Fitting a nanobody to an acyltransferase

How does a binder grip a surface where opposite charges sit beside greasy side chains? Charged groups give up water only at a cost and need well-placed partners, while nonpolar groups need a close fit. This site, on an acyltransferase from Pseudonocardiaceae, poses both problems, with aspartates in its loops and arginines and hydrophobic residues along its helices.

The target sequence is: MHSRIANSSAGPIHVVGAGGLGREALDALFALRMKPDDLVLVDDYLCDGEVHGVRVLRPQDVSRGRFVVAVADPSVRRRLAERLQHRGLTATSIVHPRATVAHDAILGSGCIVLANAFVSCGTRLGPHSQVQYNATIGHDSVLQECVTVLPGANIAGNVSLLQDVTVGSNACVLQGLRVGARTFVGAGAVVTKDQPGDRVLVGVPARSHQASVV

The starting binder, a 123-residue nanobody, is: QVQLQESGGGLVQPGGSLRLSCAASGDVLKISEAGWYRQAPGHQRELVAVKDVDDTAEYTESVKGRFTISRDNARKMVYLQMNSLKPEDTAVYYCNAIIVRIIGDDPEKKEYWGQGTQVTVSS

Co-folded model of the target and the binder:
Amino acid sequence: MHSRIANSSAGPIHVVGAGGLGREALDALFALRMKPDDLVLVDDYLCDGEVHGVRVLRPQDVSRGRFVVAVADPSVRRRLAERLQHRGLTATSIVHPRATVAHDAILGSGCIVLANAFVSCGTRLGPHSQVQYNATIGHDSVLQECVTVLPGANIAGNVSLLQDVTVGSNACVLQGLRVGARTFVGAGAVVTKDQPGDRVLVGVPARSHQASVV
Amino acid sequence: QVQLQESGGGLVQPGGSLRLSCAASGDVLKISEAGWYRQAPGHQRELVAVKDVDDTAEYTESVKGRFTISRDNARKMVYLQMNSLKPEDTAVYYCNAIIVRIIGDDPEKKEYWGQGTQVTVSS
Repeated sequence: MHSRIANSSAGPIHVVGAGGLGREALDALFALRMKPDDLVLVDDYLCDGEVHGVRVLRPQDVSRGRFVVAVADPSVRRRLAERLQHRGLTATSIVHPRATVAHDAILGSGCIVLANAFVSCGTRLGPHSQVQYNATIGHDSVLQECVTVLPGANIAGNVSLLQDVTVGSNACVLQGLRVGARTFVGAGAVVTKDQPGDRVLVGVPARSHQASVV
Repeated sequence: QVQLQESGGGLVQPGGSLRLSCAASGDVLKISEAGWYRQAPGHQRELVAVKDVDDTAEYTESVKGRFTISRDNARKMVYLQMNSLKPEDTAVYYCNAIIVRIIGDDPEKKEYWGQGTQVTVSS
């Protein structure tokens, strides 16, 4: 298995966020045969130490290289990514060697695709989207930027997930549906019809739990 | 559970000052980023000020020099000092923050919004 990282020779790869997802991103990079010296963790709370031999820097000490944001909250991830790109760092994607990504799938910058994820043919993932372990993206589906598909979630074919959508662990979005921006699909929910933006959905069939207008 | 609560809004005459406060309550370890947004009737919510994770402050052009954002992690507070207020500053002001808290043994960063506080500058 050769490179599952967007090709770049410009400096180290910064994994932004040193929590659990950050450690999972490191695991993916180690599986890709990266060495600790090629990597940096970045965190404003867990800083000034090491995790698995990788130095943890404060955000203000980051100035050049590549990055990926390992924070699940889409608006947090967006803000961190925008700030680092403004400083001149280049977003890079991580694809775990045990993920399956179809040859014609298009991944934007800064994506994370973890072990056992399946990204099917004809798909497009917008920048900074995440397909976490055991999640599946069906054929011809389109994820806009900063979409988060949590472990075990199943996105069927021809689905549109607009920006900042989160699909909770083991949730399901049925074929041909559109989920509007910033909607959160609760764990285990089954989305059976198109959904507007800015909703929190729960249950089978998924319904608005409590309208959230933020 | 984390909540953000704004205070300090009200009615003020042009040229006056107000200080908005935002208290973060609940299981809050750190306010990682903080911001203030505002929304006037018929308009989209817009950024007013943000204090980012590296302590850099940014302001929308119309408030530069008049407004100052600050963050006090010891007290879990975010502030917006508003000076030289103008009628066009009339809006509902919302506190926004990225909060670090521990879930099990793992820190979590998540965005929260307050419910808003009305600022009215009489014309």

Every structure and every shift in binding here comes from computation, with nothing measured. Residues are numbered sequentially along each chain, not by an antibody scheme. Each candidate makes one change to the parent sequence, the best binder so far.

1. Does K30L favour binding or disfavour it? It is predicted to disfavour it strongly. In the binder's CDR1, K30 forms a salt bridge with target D44, hydrogen-bonds to its backbone and rests against target Y45. With leucine, no reliable binding arrangement emerges, perhaps because a purely nonpolar side chain offers the aspartate nothing.

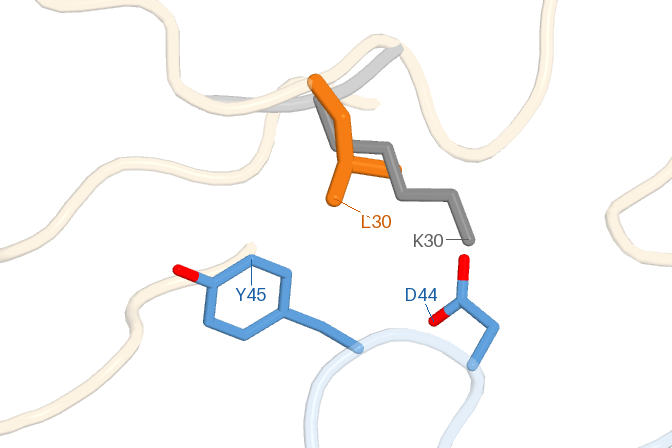
K30L, laid onto the parent's pose near target D44 and Y45, with the old side chain gray, the new one orange and target residues blue. Dashes in these pictures mark polar contacts in a single prediction; the text follows the consensus of the predictions, so the two can differ.

2. Is there any binding penalty from I102F? Yes, a large predicted penalty. I102, in the binder's CDR3, has no lasting contact with the target, yet the phenylalanine candidate cannot be placed with confidence. The contacts do not explain this, though the ring might disturb the loop's shape.

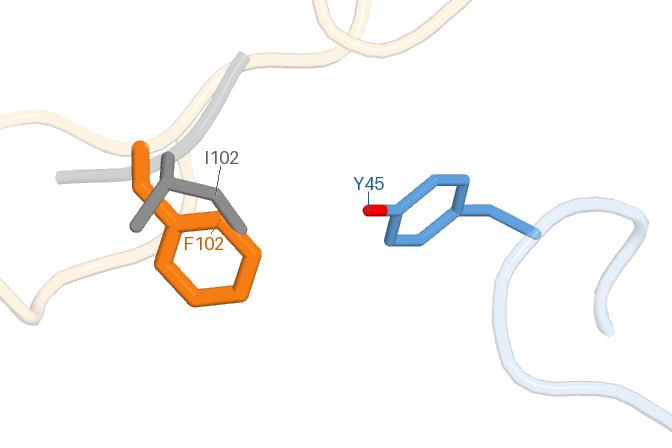
I102F, laid onto the parent's pose, with target Y45.

3. Does E111W strengthen binding to the target? No, predicted binding gets much weaker. E111 in CDR3 makes a salt bridge with target R79, a hydrogen bond to target S75 and a backbone hydrogen bond to target D73. Tryptophan leaves the pose uncertain, plausibly because it removes the arginine's acidic partner.

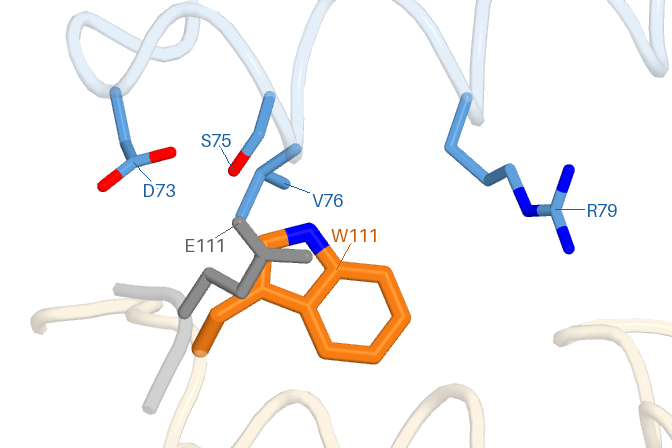
E111W with target D73, S75, V76 and R79.

4. With K110H, would the binder hold the target more firmly? Yes, more firmly, by prediction. K110 in CDR3 only grazes target D73 and V76, whereas histidine hydrogen-bonds to D73. Next door, binder K109 loses its salt bridge to target D43 but settles against V76. The shorter, stiffer histidine may present its donor better than lysine can. This candidate becomes the parent sequence.

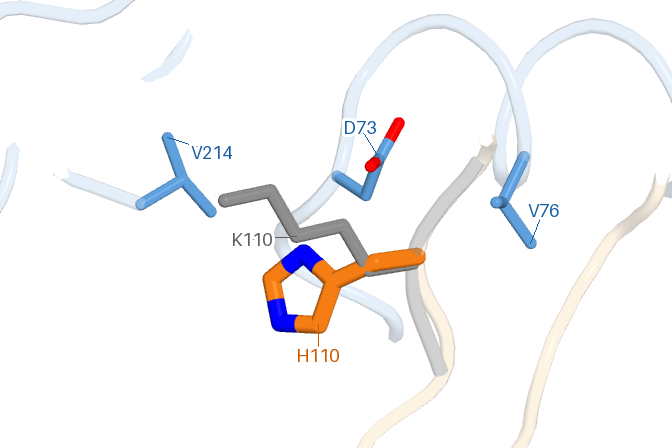
K110H with target D73, V76 and V214.

5. Is S32K favourable or unfavourable for binding? It is modelled as very unfavourable. S32 in CDR1 hydrogen-bonds to target D44, so a lysine might seem a natural partner, but the candidate finds no convincing pose. There may be too little room, especially as binder K30 and K109 already attend to that aspartate.

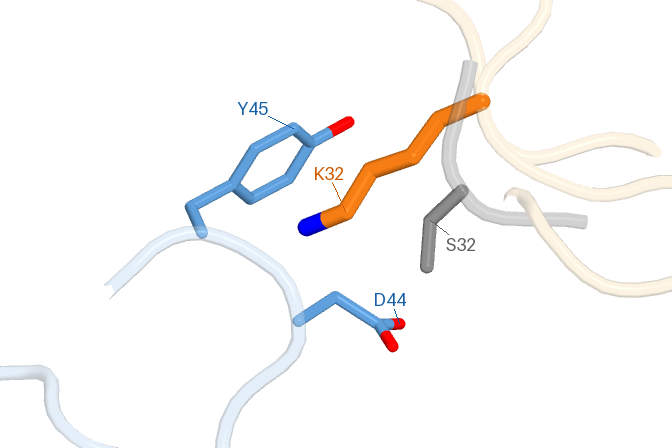
S32K with target D44 and Y45.

6. Does I98M carry a binding penalty? Yes, the prediction shows a penalty. I98 in CDR3 lies against target V76; methionine keeps that contact and also reaches target R79. The added contact cannot explain the loss, but a branched, less flexible side chain may fit here at lower cost.

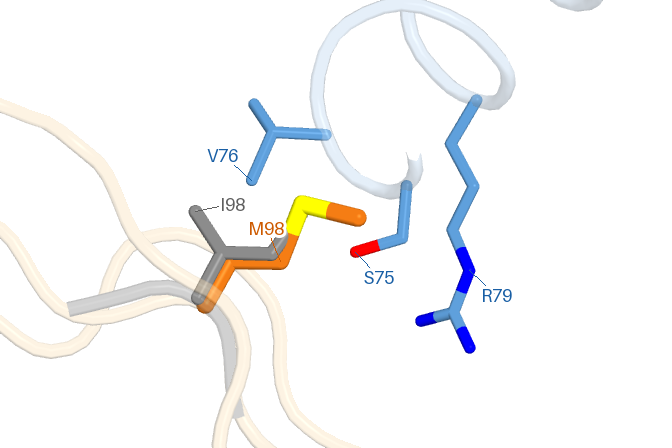
I98M with target S75, V76 and R79.

7. Does K109L make binding stronger? No, it is expected to become far weaker. In the parent's CDR3, K109 both pairs with target D44 and leans on target V76. Leucine could in principle supply the nonpolar contact, yet no dependable pose remains, which suggests that the positive charge matters.

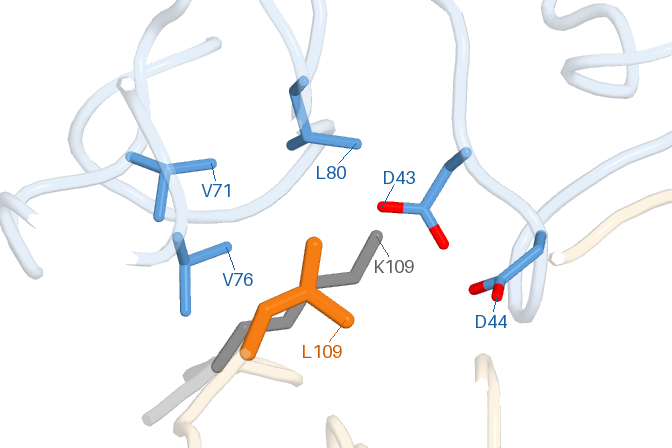
K109L with target D43, D44, V71, V76 and L80.

8. Would the binder grip more firmly with D106M? No, less firmly, the model says. D106 in CDR3 forms a salt bridge with target R23 and a hydrogen bond to the backbone of target G20. Methionine merely lies against target G19 and R23. Nonpolar contact seems a poor substitute where a backbone amide and an arginine both suit a carboxylate.

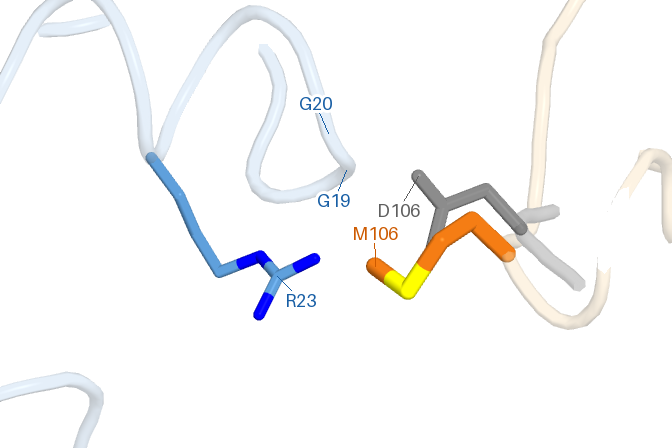
D106M with target G19, G20 and R23.

9. Does E111T help binding or hinder it? It hinders predicted binding greatly. Threonine still touches target S75, but the glutamate's hydrogen bonds and its salt bridge to target R79 are gone. Binder Y37, in the framework, also loses its hydrogen bond to R79, while binder I98 gains contact with that arginine. A small polar residue apparently cannot replace the glutamate's reach and charge.

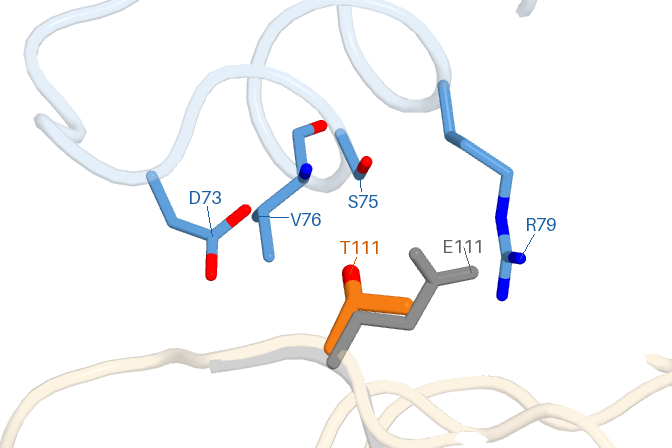
E111T with target D73, S75, V76 and R79.

10. Is there any cost to binding from E111Y? Yes, the computed cost is heavy. Tyrosine has length and a hydroxyl but no charge to offer target R79, and its candidate has no trustworthy pose. Tryptophan, threonine and tyrosine differ widely in shape, so the missing carboxylate is their likeliest common fault.

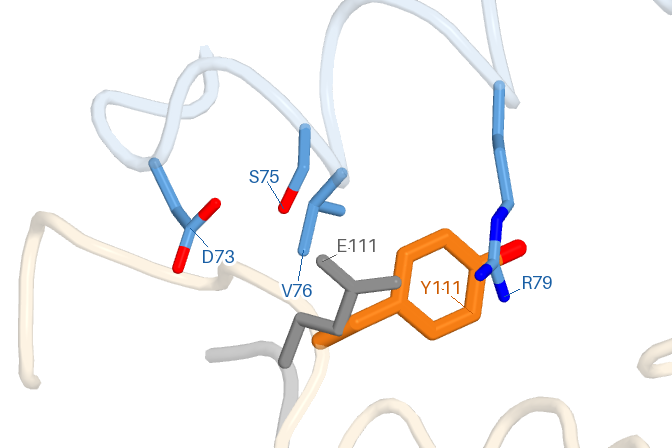
E111Y, laid onto the parent's pose, with target D73, S75, V76 and R79.

11. Does V53W strengthen the binder's hold? Yes, it strengthens predicted binding. V53 in CDR2 touches only target D44 and P59. Tryptophan keeps both and extends to target V16, V42, L80 and R83, so the broad ring appears to fill a largely hydrophobic recess that valine leaves open. Binder I98 gains contact with target R79, and binder Y37 loses its hydrogen bond there. The change joins K110H in the parent sequence.

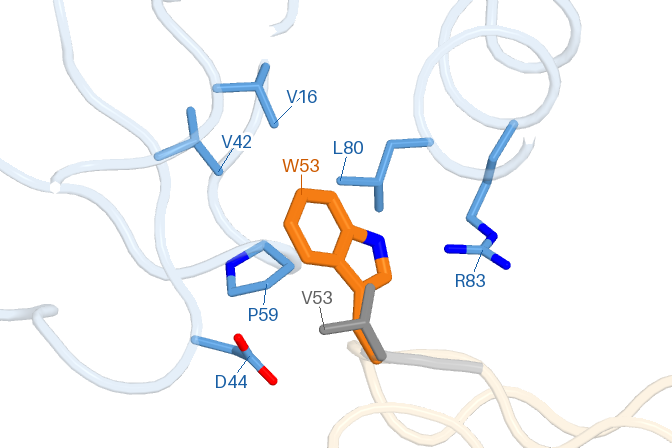
V53W with target V16, V42, D44, P59, L80 and R83.

12. Given V100R, would the binder hold on more firmly? No, its modelled hold loosens. V100 in CDR3 rests on target Y45. Arginine keeps that contact and adds salt bridges to target D43 and D44, while binder K30 and P107 both lose touch with Y45. The new pairs may not repay the cost of shedding water and crowding a patch already served by lysines.

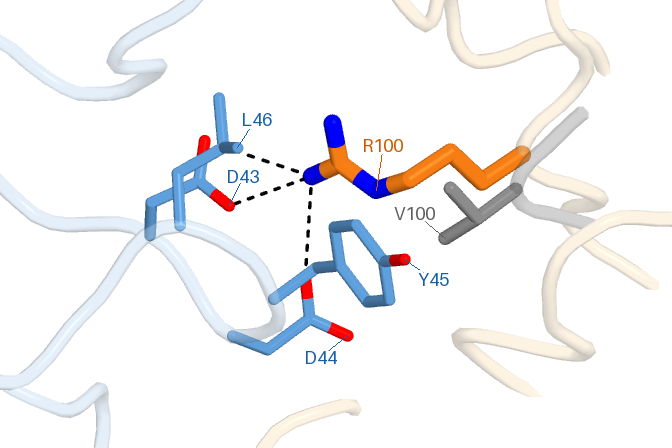
V100R with target D43, D44, Y45 and L46.

13. Does W53T favour or disfavour binding? The prediction is that it disfavours it. Of the tryptophan's contacts, threonine retains only target D44, and neighbouring binder D54 comes away from target P59. This supports the idea that the recess rewards a large nonpolar surface.

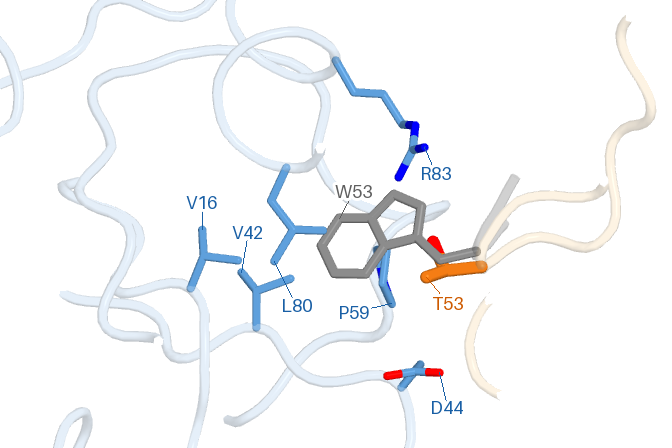
W53T with target V16, V42, D44, P59, L80 and R83.

14. Any binding penalty from I98K? Yes, a severe one is predicted. Lysine trades isoleucine's contacts with target V76 and R79 for a salt bridge to target D73, and the binder shifts. Binder V50 and D52 now meet R79, but binder K30 loses its salt bridge to target D44 and its contact with Y45, and binder E33 parts from target R83. One new ion pair seems to come at the expense of the wider fit.

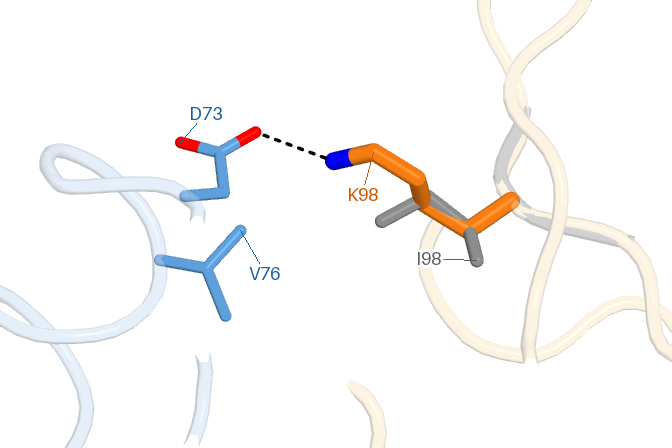
I98K with target D73 and V76, the old binder laid onto the new pose.

15. Does V100I tighten binding? No, predicted binding stays about the same. Isoleucine sits on target Y45 as valine does, although binder K30 loses its contact with that ring. The extra carbon finds no new partner, and the parent sequence keeps valine.

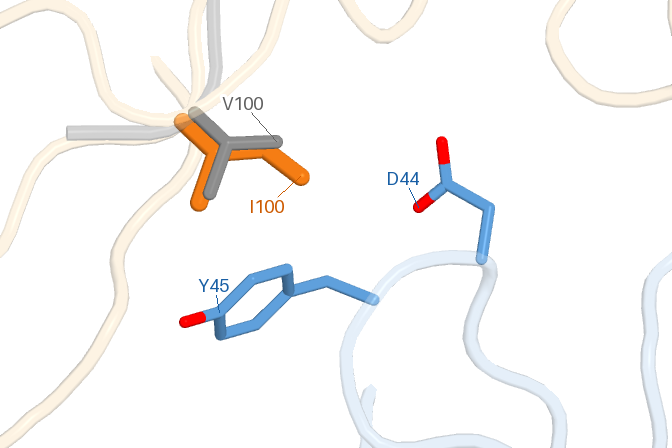
V100I with target D44 and Y45.

16. Would S32H give the binder a firmer hold? No, a looser one is expected. Histidine preserves serine's hydrogen bond to target D44 and presses against that residue, while binder K30 loses its salt bridge there. Taken with S32K, this suggests that larger side chains crowd the groups around the aspartate.

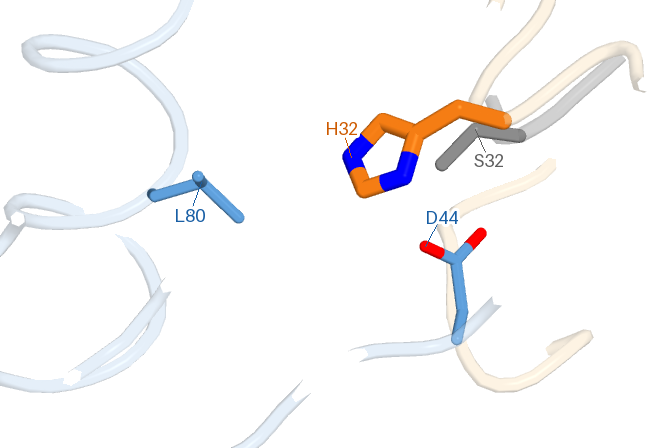
S32H with target D44 and L80.

17. Does W53R work for binding or against it? Strongly against it, as modelled. Arginine still reaches target D44, P59 and L80, but misses V16 and V42 and brings its positive charge close to target R83. Repulsion on top of poorer filling could explain why it fares worse than threonine.

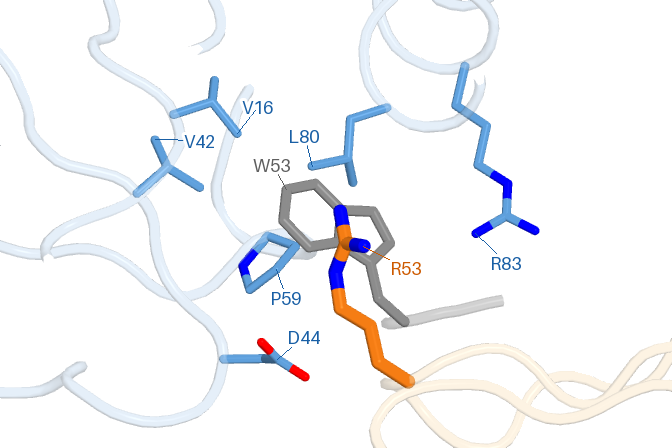
W53R with target V16, V42, D44, P59, L80 and R83.

18. Is there a binding penalty from D54Y? None; it brings a predicted bonus. D54 in CDR2 touches target P59 and Q60 and forms a salt bridge with target R87. Tyrosine lies against P59, R83 and R87 and hydrogen-bonds to the backbone of target R83. Two more salt bridges go, binder K30 to target D44 (they still touch) and binder D52 to R83. The ring's contacts and hydrogen bond apparently outweigh all three lost pairs, and the change is kept.

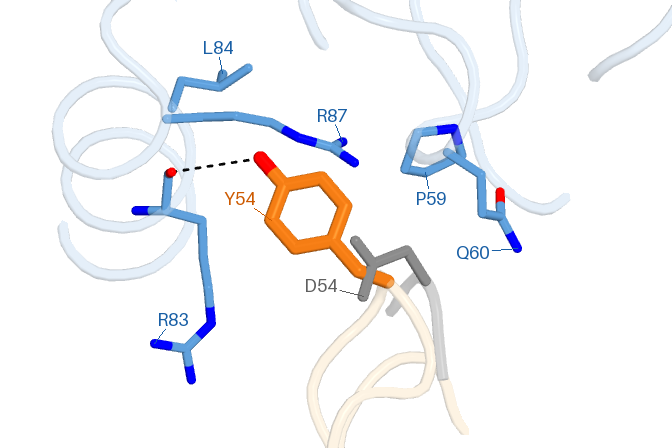
D54Y with target P59, Q60, R83, L84 and R87.

The best design overall is K110H+V53W+D54Y, with a confidently modelled interface and far better predicted binding than the start.

Its sequence is: QVQLQESGGGLVQPGGSLRLSCAASGDVLKISEAGWYRQAPGHQRELVAVKDWYDTAEYTESVKGRFTISRDNARKMVYLQMNSLKPEDTAVYYCNAIIVRIIGDDPEKHEYWGQGTQVTVSS

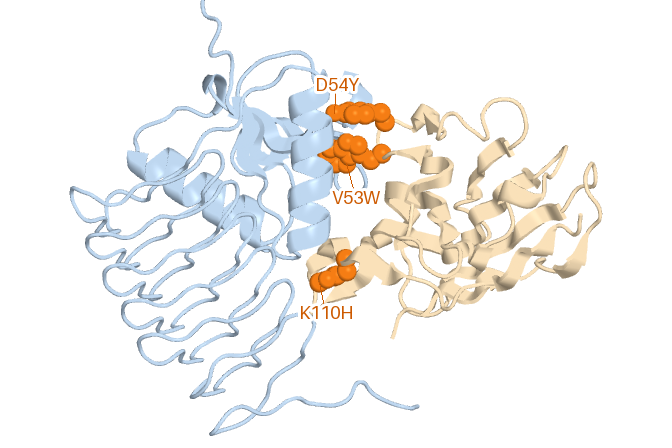
The whole final complex, with the target pale blue, the binder pale orange and side chains that differ from the start as orange spheres.

What, then, does this target want? The predictions favour aromatic side chains in CDR2: W53 in the recess lined by target V16, V42, P59 and L80, and Y54 against target R83 and R87. In CDR3 they favour acids at binder 106 and 111, facing target R23 and R79, and histidine at 110 for target D73. Around target D43 and D44, they favour keeping the binder's K30, K109 and small S32. Branched hydrophobic residues suit the binder's nonpolar contacts, with isoleucine at 98 on target V76 and valine or isoleucine at 100 on target Y45.

The predictions argue against removing the charge at binder 30, 106, 109 or 111, enlarging 32, shrinking 53, or putting phenylalanine at 102. They also discourage adding positive charge at 32, 53, 98 or 100, even with an aspartate within reach. In these models, a salt bridge seems worth having only when it suits the packing around it.